Side-chain swaps in a minibinder against a DUF2508 domain-containing protein

The site on this DUF2508 domain-containing protein from Desulfofundulus posed a problem of mixed chemistry. Its helices presented a tryptophan and several leucines among arginines and glutamates, next to a glycine-containing loop. A binder had to cover the nonpolar surface while accommodating the charges around it. All structures and binding effects described here were computed rather than measured, and may be mistaken.

Target sequence: MQAVAVTWDEVRAALEAVEAARQRLDYADHPDLVDAAVLEMGAAEKRLNYLLRVARQNGGMSRGKDLYCR

Starting design, a 91-residue minibinder: SSLEKRLKELEKLTDDPEIIKRGKKIIKKIYKNSKSEEEAEEAVMNFFDFIDVAQFSPRIAKKFLKNLKKIEKKAKNPEILEDMQLDILMN

Folding the sequences together gives this model.
């Protein structure tokens, strides 16, 4: 069984999703849009936290098995 | 040198003078205290990725700025540095 690698690109995408939901909340001008944005933000925050917990469990972020910086 | 290259890269990554000032000290500590050049470069590249990601969120960027001195003090240990970076992102 292989631990799932977490990359900086995945964390960036998750953080961007949180910020996008926050902006939708800031500009929401109807109660249904407020409710939708809150749900979206909660879901995005859960995904971000999951990725970060996996990264910590793995001992850090991964650049992939076949890659290394010189 | 490899160190000088990374210090210049930091200046291209962000315009914030406090991040540049403290980030350079952090990078120097990473190179000084790492077991190998490969380990130092991996930790510095990871630090750069963290800075880039942190700038997407005003709340994360503010938290990063608040913790810069603490990060600098702990930067001699790459595992501690990475753990602090993850802590900053989790909030």
């Amino acid at each position: 069984m292989q631990a799932v690698a977490v990359t900086w690109d995945e964390v960036r995408a998750a953080l961007e999703a949180v910020e996008a939901a926050r902006q939708r909340l800031d500009y929401a001008d109807h109660p249904d849009l407020v409710d939708a944005a809150v749900l979206e933000m909660g879901a995005a925050e859960k995904r971000l936290n999951y990725l970060l917990r996996v990264a910590r469990q793995n001992g850090g972020m991964s650049r992939g098995k076949d890659l290394y910086c010189r | 040198s490899s160190l000088e290259k990374r210090l210049k890269e930091l200046e291209k990554l962000t315009d914030d003078p406090e991040i540049i000032k403290r980030g350079k000290k952090i990078i120097k500590k990473i190179y000084k205290n790492s077991k190998s050049e490969e380990e130092a470069e991996e930790a510095v590249m990871n630090f750069f990725d963290f800075i880039d990601v942190a700038q997407f969120s005003p709340r994360i960027a503010k938290k990063f700025l608040k913790n810069l001195k603490k990060i600098e003090k702990k930067a001699k240990n790459p595992e501690i540095l990475e753990d602090m970076q993850l802590d900053i992102l989790m909030n």

In the starting model, binder helix 3 lay along target Trp8 and Arg12, while helix 5 and the tail beyond it covered target Leu52, Ala55 and Arg56. A script chose the swaps, all of them in the binder. Each candidate was made from, and compared with, the best design up to that point, called the parent.

(1) The p.Asp83Asn/p.Leu89Phe variant was predicted to show far weaker binding than the parent. In binder helix 5, Asp83 had formed a salt bridge and a backbone hydrogen bond with target Arg56, and Leu89 had rested against target Trp8 and Leu52. The candidate could not be placed reliably on the target, so its contacts were unknown. Either the lost charge or the bulkier ring might have been responsible. The starting design remained the parent.

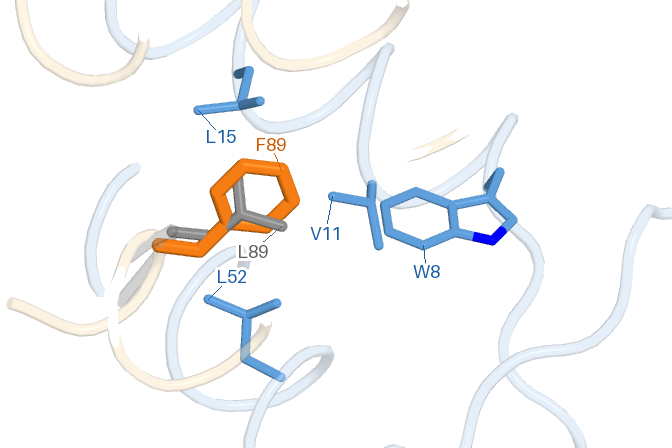
The p.Leu89Phe swap near target Trp8, Val11, Leu15 and Leu52, with the old side chain in gray, the new one in orange and target residues in blue. Each close-up shows one of several predicted models, with close polar atoms joined by dashes; only those that persist from model to model count as bonds in the text.

(2) With p.Asp49Met/p.Asp87Trp, the binder was expected to bind less tightly. Binder Asp49, in helix 3, had touched target Trp8 and paired with target Arg63, while binder Asp87, in helix 5, had paired with target Arg56. No dependable model of the new complex emerged. Replacing both carboxylates with larger, uncharged groups plausibly cost favorable interactions with these arginines, although the blame could not be divided between the swaps. Neither was kept.

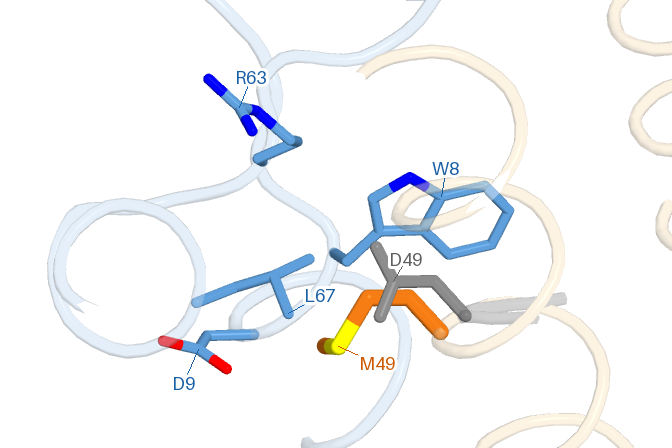
The p.Asp49Met swap, with target Trp8, Asp9, Arg63 and Leu67.

(3) With p.Asp83Asn alone in place, the binder matched the parent in predicted binding. The amide of binder Asn83 could not form a salt bridge, but it still hydrogen-bonded to target Arg56. A charge therefore seemed dispensable here, perhaps because binder Asp87 lay near the same arginine. The result also pointed to p.Leu89Phe, alone or in combination, as the likely source of the loss in candidate 1. The parent was unchanged.

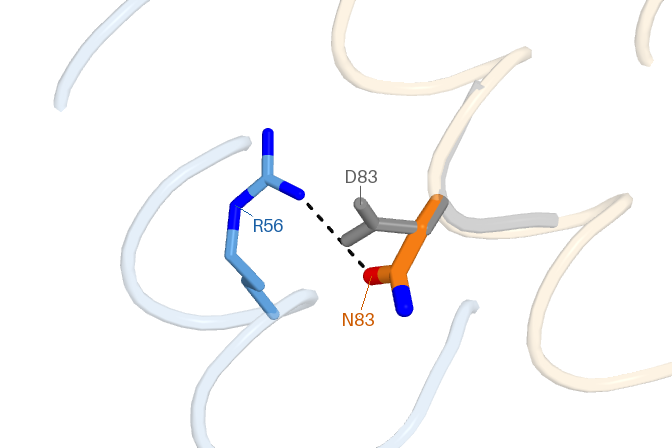
The p.Asp83Asn swap beside target Arg56.

(4) When p.Phe56Leu was assessed, the binder outperformed the parent in predicted binding. Binder Phe56, at the end of helix 3, had lain against target Arg12 and Glu16. Leucine kept the contact with Arg12 and met target Leu15 instead of Glu16. A branched aliphatic side chain may have fitted between the leucine and the hydrocarbon stem of the arginine better than a flat, rigid ring. This candidate became the parent.

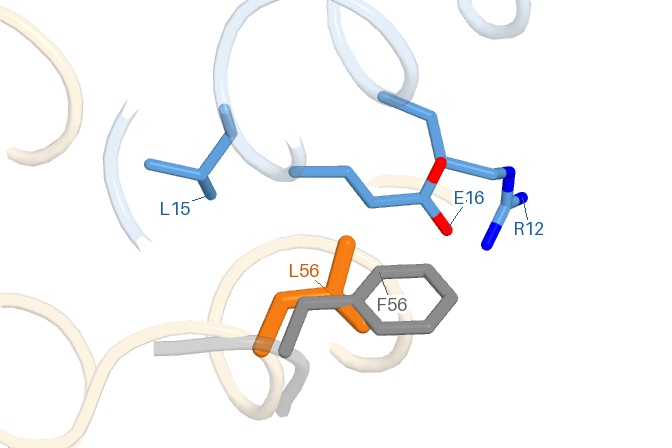
The p.Phe56Leu swap among target Arg12, Leu15 and Glu16.

(5) Judged against the parent, p.Phe50Met conferred diminished binding in the prediction. Both the old and the new side chain, in binder helix 3, touched target Trp8, and binder Met90 gained a contact with target Arg53. The contacts alone thus did not explain the decline. One possibility was that an aromatic ring gave the tryptophan a broader, firmer surface than flexible methionine could. The binder kept Phe50.

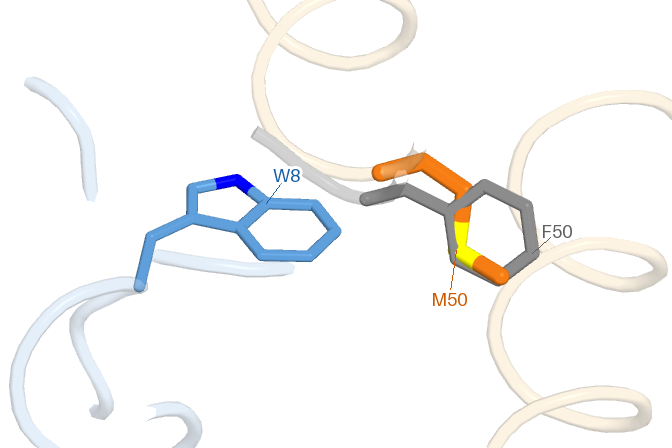
The p.Phe50Met swap next to target Trp8.

(6) The p.Arg22Glu/p.Ala61Lys variant was predicted to show binding on par with the parent. These binder positions, in helices 2 and 4 respectively, made no lasting contact with the target before or after. Reversing one charge and adding another probably mattered little because neither group engaged the site. The swaps were not carried forward.

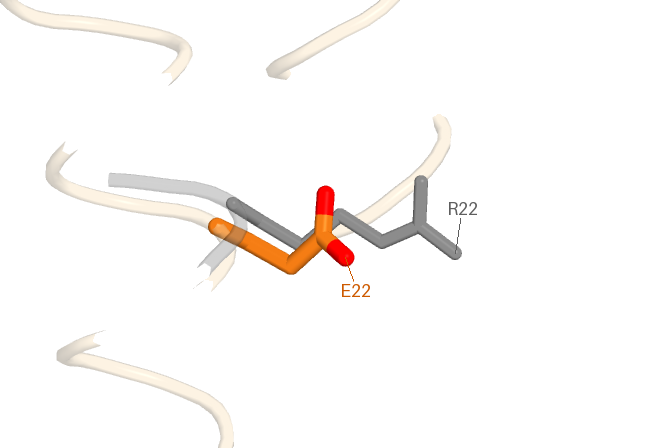
The binder's p.Arg22Glu swap, with no target residue near enough to be drawn.

(7) With p.Leu86Gln/p.Asn91Arg, the binder was expected to bind much less tightly. Binder Leu86, in helix 5, had nestled against target Ala55 and Arg56, and the terminal binder Asn91 had made a backbone hydrogen bond with target Asn49. The candidate's position on the target was too uncertain to interpret. A polar amide may have suited the surface under Leu86 poorly, and an added positive charge may have been unwelcome at an arginine-rich site, but the two effects were not separated. The parent stood.

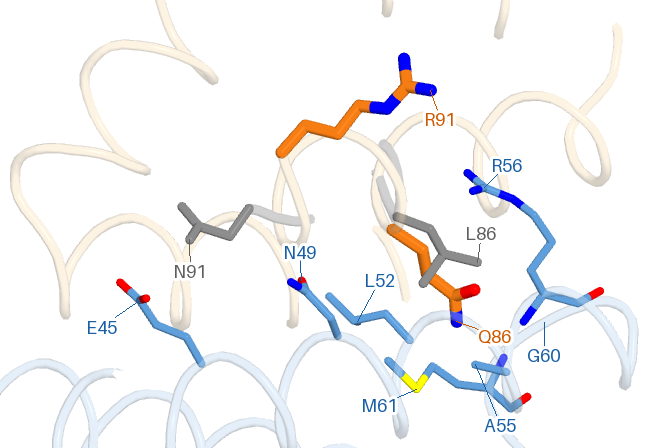
The p.Leu86Gln/p.Asn91Arg variant laid onto the earlier design's pose, with target Glu45, Asn49, Leu52, Ala55 and Arg56 among the residues drawn.

(8) With p.Leu86Ala/p.Met90Tyr in place, the binder fell far short of the parent in predicted binding. Binder Met90, just past helix 5, had touched target Asn49 and Leu52, while binder Leu86 had covered target Ala55 and Arg56. Again, no trustworthy arrangement was found. Alanine could have left a gap, and tyrosine could have been too bulky or rigid for the space methionine had occupied. Both swaps were discarded.

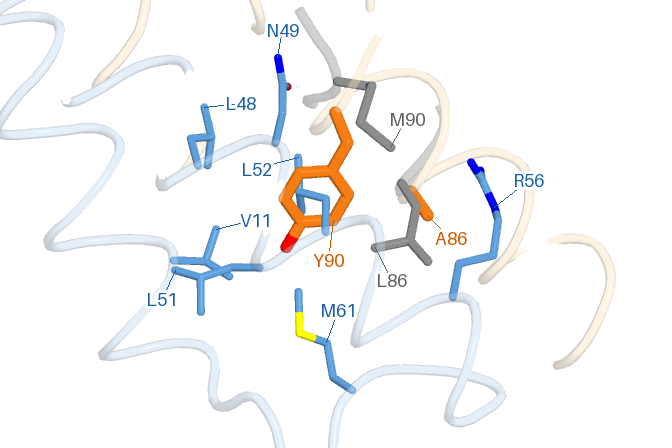
The p.Leu86Ala/p.Met90Tyr variant laid onto the earlier design's pose, near target Leu48, Asn49, Leu52, Arg56 and Met61.

(9) When p.Asp49Glu was assessed, the binder was predicted to perform like the parent. In this parent, binder Asp49 had made steady contact only with target Trp8. The longer glutamate kept that contact, reached target Arg63 and formed a salt bridge with target Arg12, while binder Glu42 gained a salt bridge with Arg63. The extra pairings brought no evident advantage, possibly because exposed charges give up favorable hydration when they pair. The binder retained Asp49.

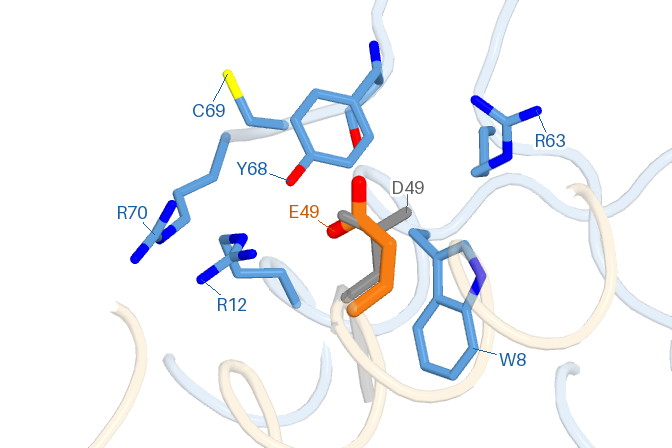
The p.Asp49Glu swap, with target Trp8, Arg12, Arg63 and Arg70 among its neighbors.

(10) Judged against the parent, p.Leu56His was predicted to confer diminished binding. Binder Leu56 had sat against target Arg12 and Leu15, whereas histidine held no persistent contact. Binder Ser57 also lost its contact with target Leu15 and its hydrogen bond to target Glu19, and binder Asp83 lost its backbone hydrogen bond with target Arg56, although binder Met90 gained a contact with target Arg53. The polar ring seemed a poor match for this partly nonpolar patch and may have loosened the surrounding interface. Leucine stayed.

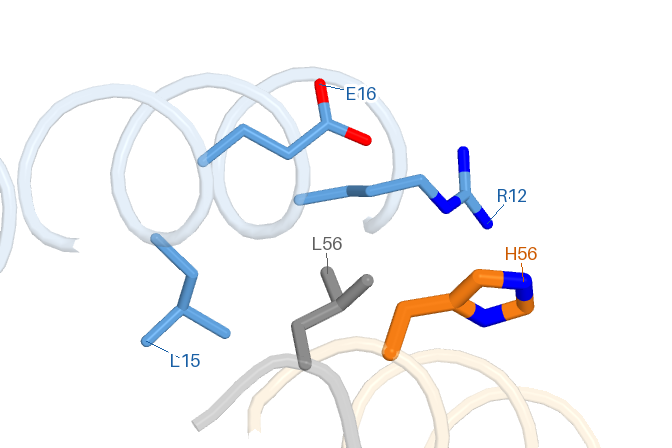
The p.Leu56His swap near target Arg12, Leu15 and Glu16.

(11) The p.Met45Asp/p.Leu56Ile variant was expected to show about the same binding as the parent. Binder Met45, in helix 3, had only grazed target Arg63 and Tyr68; aspartate lay against Arg63 without forming a salt bridge. Binder Ile56 preserved the contacts with target Arg12 and Leu15 and added Glu16, while binder Asp83 lost its backbone hydrogen bond with target Arg56. This was consistent with a preference for aliphatic side chains at binder position 56, though the swaps might have offset each other. Neither was adopted.

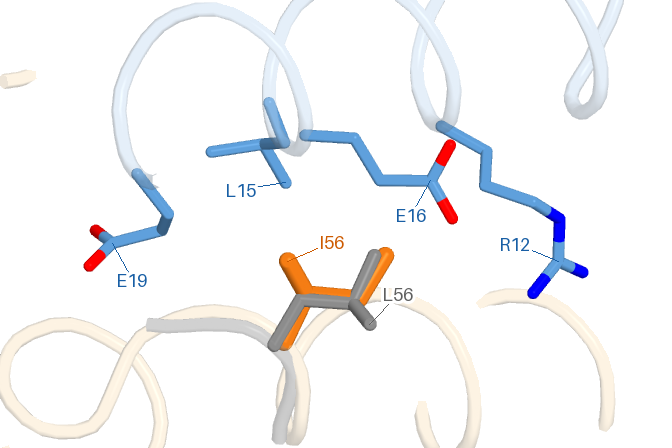
The p.Leu56Ile swap, with target Arg12, Leu15, Glu16 and Glu19.

(12) With p.Glu42Gly/p.Leu86Lys, the binder was expected to bind far less tightly. Binder Glu42, in helix 3, had merely brushed target Arg63, while binder Leu86 had been seated on target Ala55 and Arg56. The modelling did not settle on a credible complex. Lysine would have brought a positive charge next to that arginine, and glycine could have destabilized the binder helix, so either might have contributed. The parent was retained.

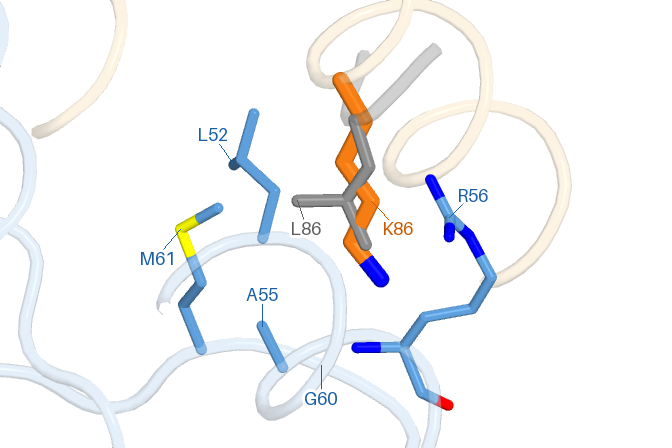
The p.Leu86Lys swap near target Leu52, Ala55, Arg56, Gly60 and Met61.

(13) With p.Leu86Asn in place, the binder underperformed the parent by a wide margin in predicted binding. The leucine's fit against target Ala55 and Arg56 gave way to a complex that could not be modelled with confidence. Because this swap came alone, it showed that a change at binder position 86 sufficed for a large computed loss. Asparagine is similarly branched but shorter, polar and less favorable in helices. Together with candidates 7, 8 and 12, this suggested a need for a sizeable nonpolar side chain, and Leu86 was kept.

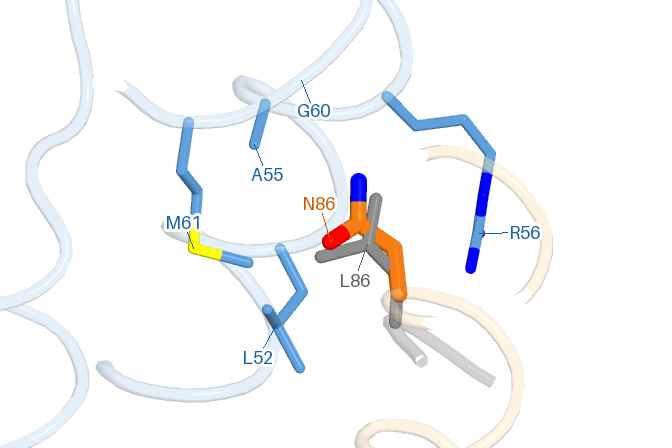
The p.Leu86Asn swap, shown with target Leu52, Ala55, Arg56, Gly60 and Met61.

(14) When p.Glu82Phe/p.Asp83Asn was assessed, the binder outperformed the parent in modelled binding. Binder Glu82, in helix 5, had touched target Gly60 and hydrogen-bonded to the backbone of target Met61. Phenylalanine gave up that bond but spread across target Ala55, Gly59, Gly60 and Met61, where glycines leave the backbone accessible to a flat ring. Binder Asn83 again traded the salt bridge with target Arg56 for a hydrogen bond. Since that swap had been neutral on the starting design, Phe82 was the likelier source of the gain. Both swaps passed into the new parent.

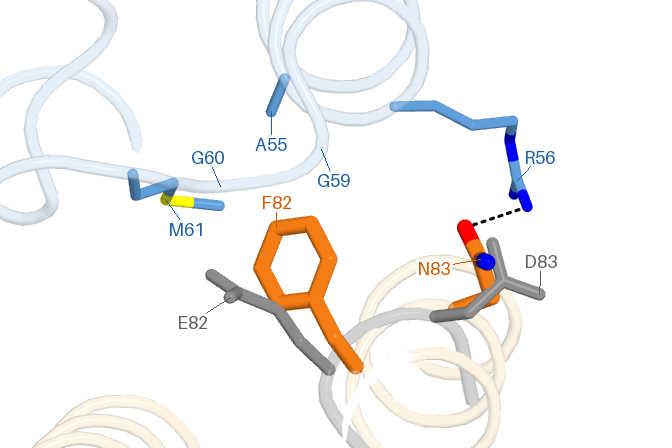
The p.Glu82Phe/p.Asp83Asn swaps, with target Ala55, Arg56, Gly59, Gly60 and Met61.

(15) Judged against the parent, p.Phe82Met/p.Leu86Ile conferred no clear change in predicted binding. Of the target residues that binder Phe82 had covered, methionine touched only Gly60. Binder Ile86 kept the contacts with target Ala55 and Arg56 and added Leu52. Its tolerance supported the inference that position 86 needed nonpolar bulk rather than leucine specifically. Reduced coverage at one position may have balanced added coverage at the other, or the ring at 82 may not have been essential. The parent was unchanged.

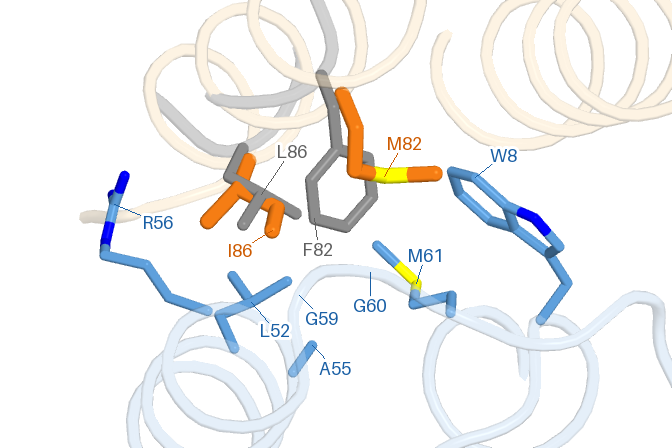
The p.Phe82Met/p.Leu86Ile swaps, with target Leu52, Ala55, Arg56 and the Gly59 to Met61 stretch among the residues drawn.

(16) The p.Leu13Ile/p.Asn91Gln variant was predicted to show stronger binding than the parent. Binder position 13, in helix 1, had no steady contact with the target in either form. At the binder's C terminus, Asn91 had only skimmed target Asn49 in this parent, whereas the longer glutamine lay against target Glu45 and Leu48 and made a backbone hydrogen bond with Asn49. Elsewhere, binder Asp52 switched its salt bridge from target Arg12 to Arg70, and binder Ile60 lost contact with target Leu15. Better seating of the tail was a plausible explanation, but an indirect effect of Ile13 could not be excluded. Both swaps were carried forward.

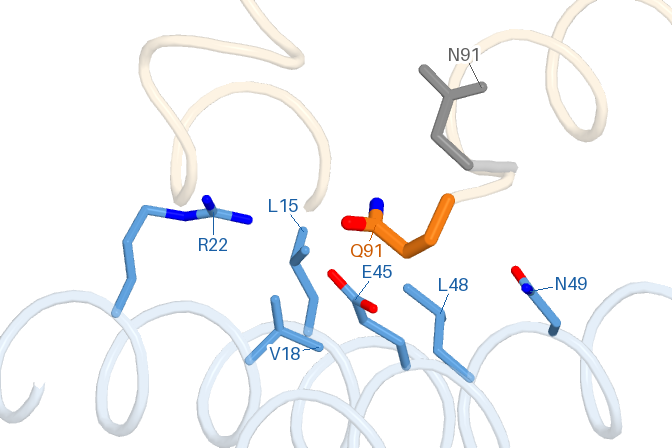
The p.Asn91Gln swap, with target Glu45, Leu48 and Asn49 among the residues drawn.

Candidate 16 was the best design overall, carrying p.Leu13Ile/p.Phe56Leu/p.Glu82Phe/p.Asp83Asn/p.Asn91Gln. Its interface was modelled with confidence, and its predicted binding was far better than that of the starting design.

Final sequence: SSLEKRLKELEKITDDPEIIKRGKKIIKKIYKNSKSEEEAEEAVMNFFDFIDVAQLSPRIAKKFLKNLKKIEKKAKNPEILFNMQLDILMQ

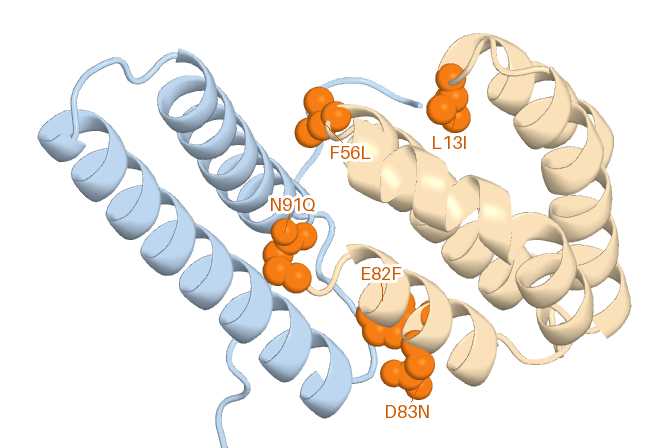
The whole final complex, with the target in pale blue, the binder in pale orange and the side chains that differ from the start as orange spheres.

The predictions favored a binder that covered the target's nonpolar surfaces with well-fitted side chains. The clearest requirement was a leucine-sized aliphatic residue at binder position 86, over target Ala55 and Arg56. At binder position 56, beside target Arg12, leucine was preferred to either ring tested, and isoleucine appeared acceptable. Target Trp8 was best served by keeping binder Phe50 and probably Leu89, while binder Met90 covered target Leu52. The favored design also placed a nonpolar residue at position 82, against the target's glycine loop, and glutamine at 91, although neither swap was tested alone.

Around these contacts, the final model retained binder Asp49, Asp52 and Asp87 opposite the target's arginines and binder Ser57 hydrogen-bonded to target Glu19. A neutral hydrogen-bonding residue sufficed at binder position 83, and neither extra salt bridges nor charge changes away from the interface gave a predicted gain. The computations argued against a polar residue at binder position 86, histidine at 56 and methionine at 50. Less directly, they argued against a very small or charged residue at 86, a bulky ring at 89, and replacing the acids at 49 and 87 together with large nonpolar groups.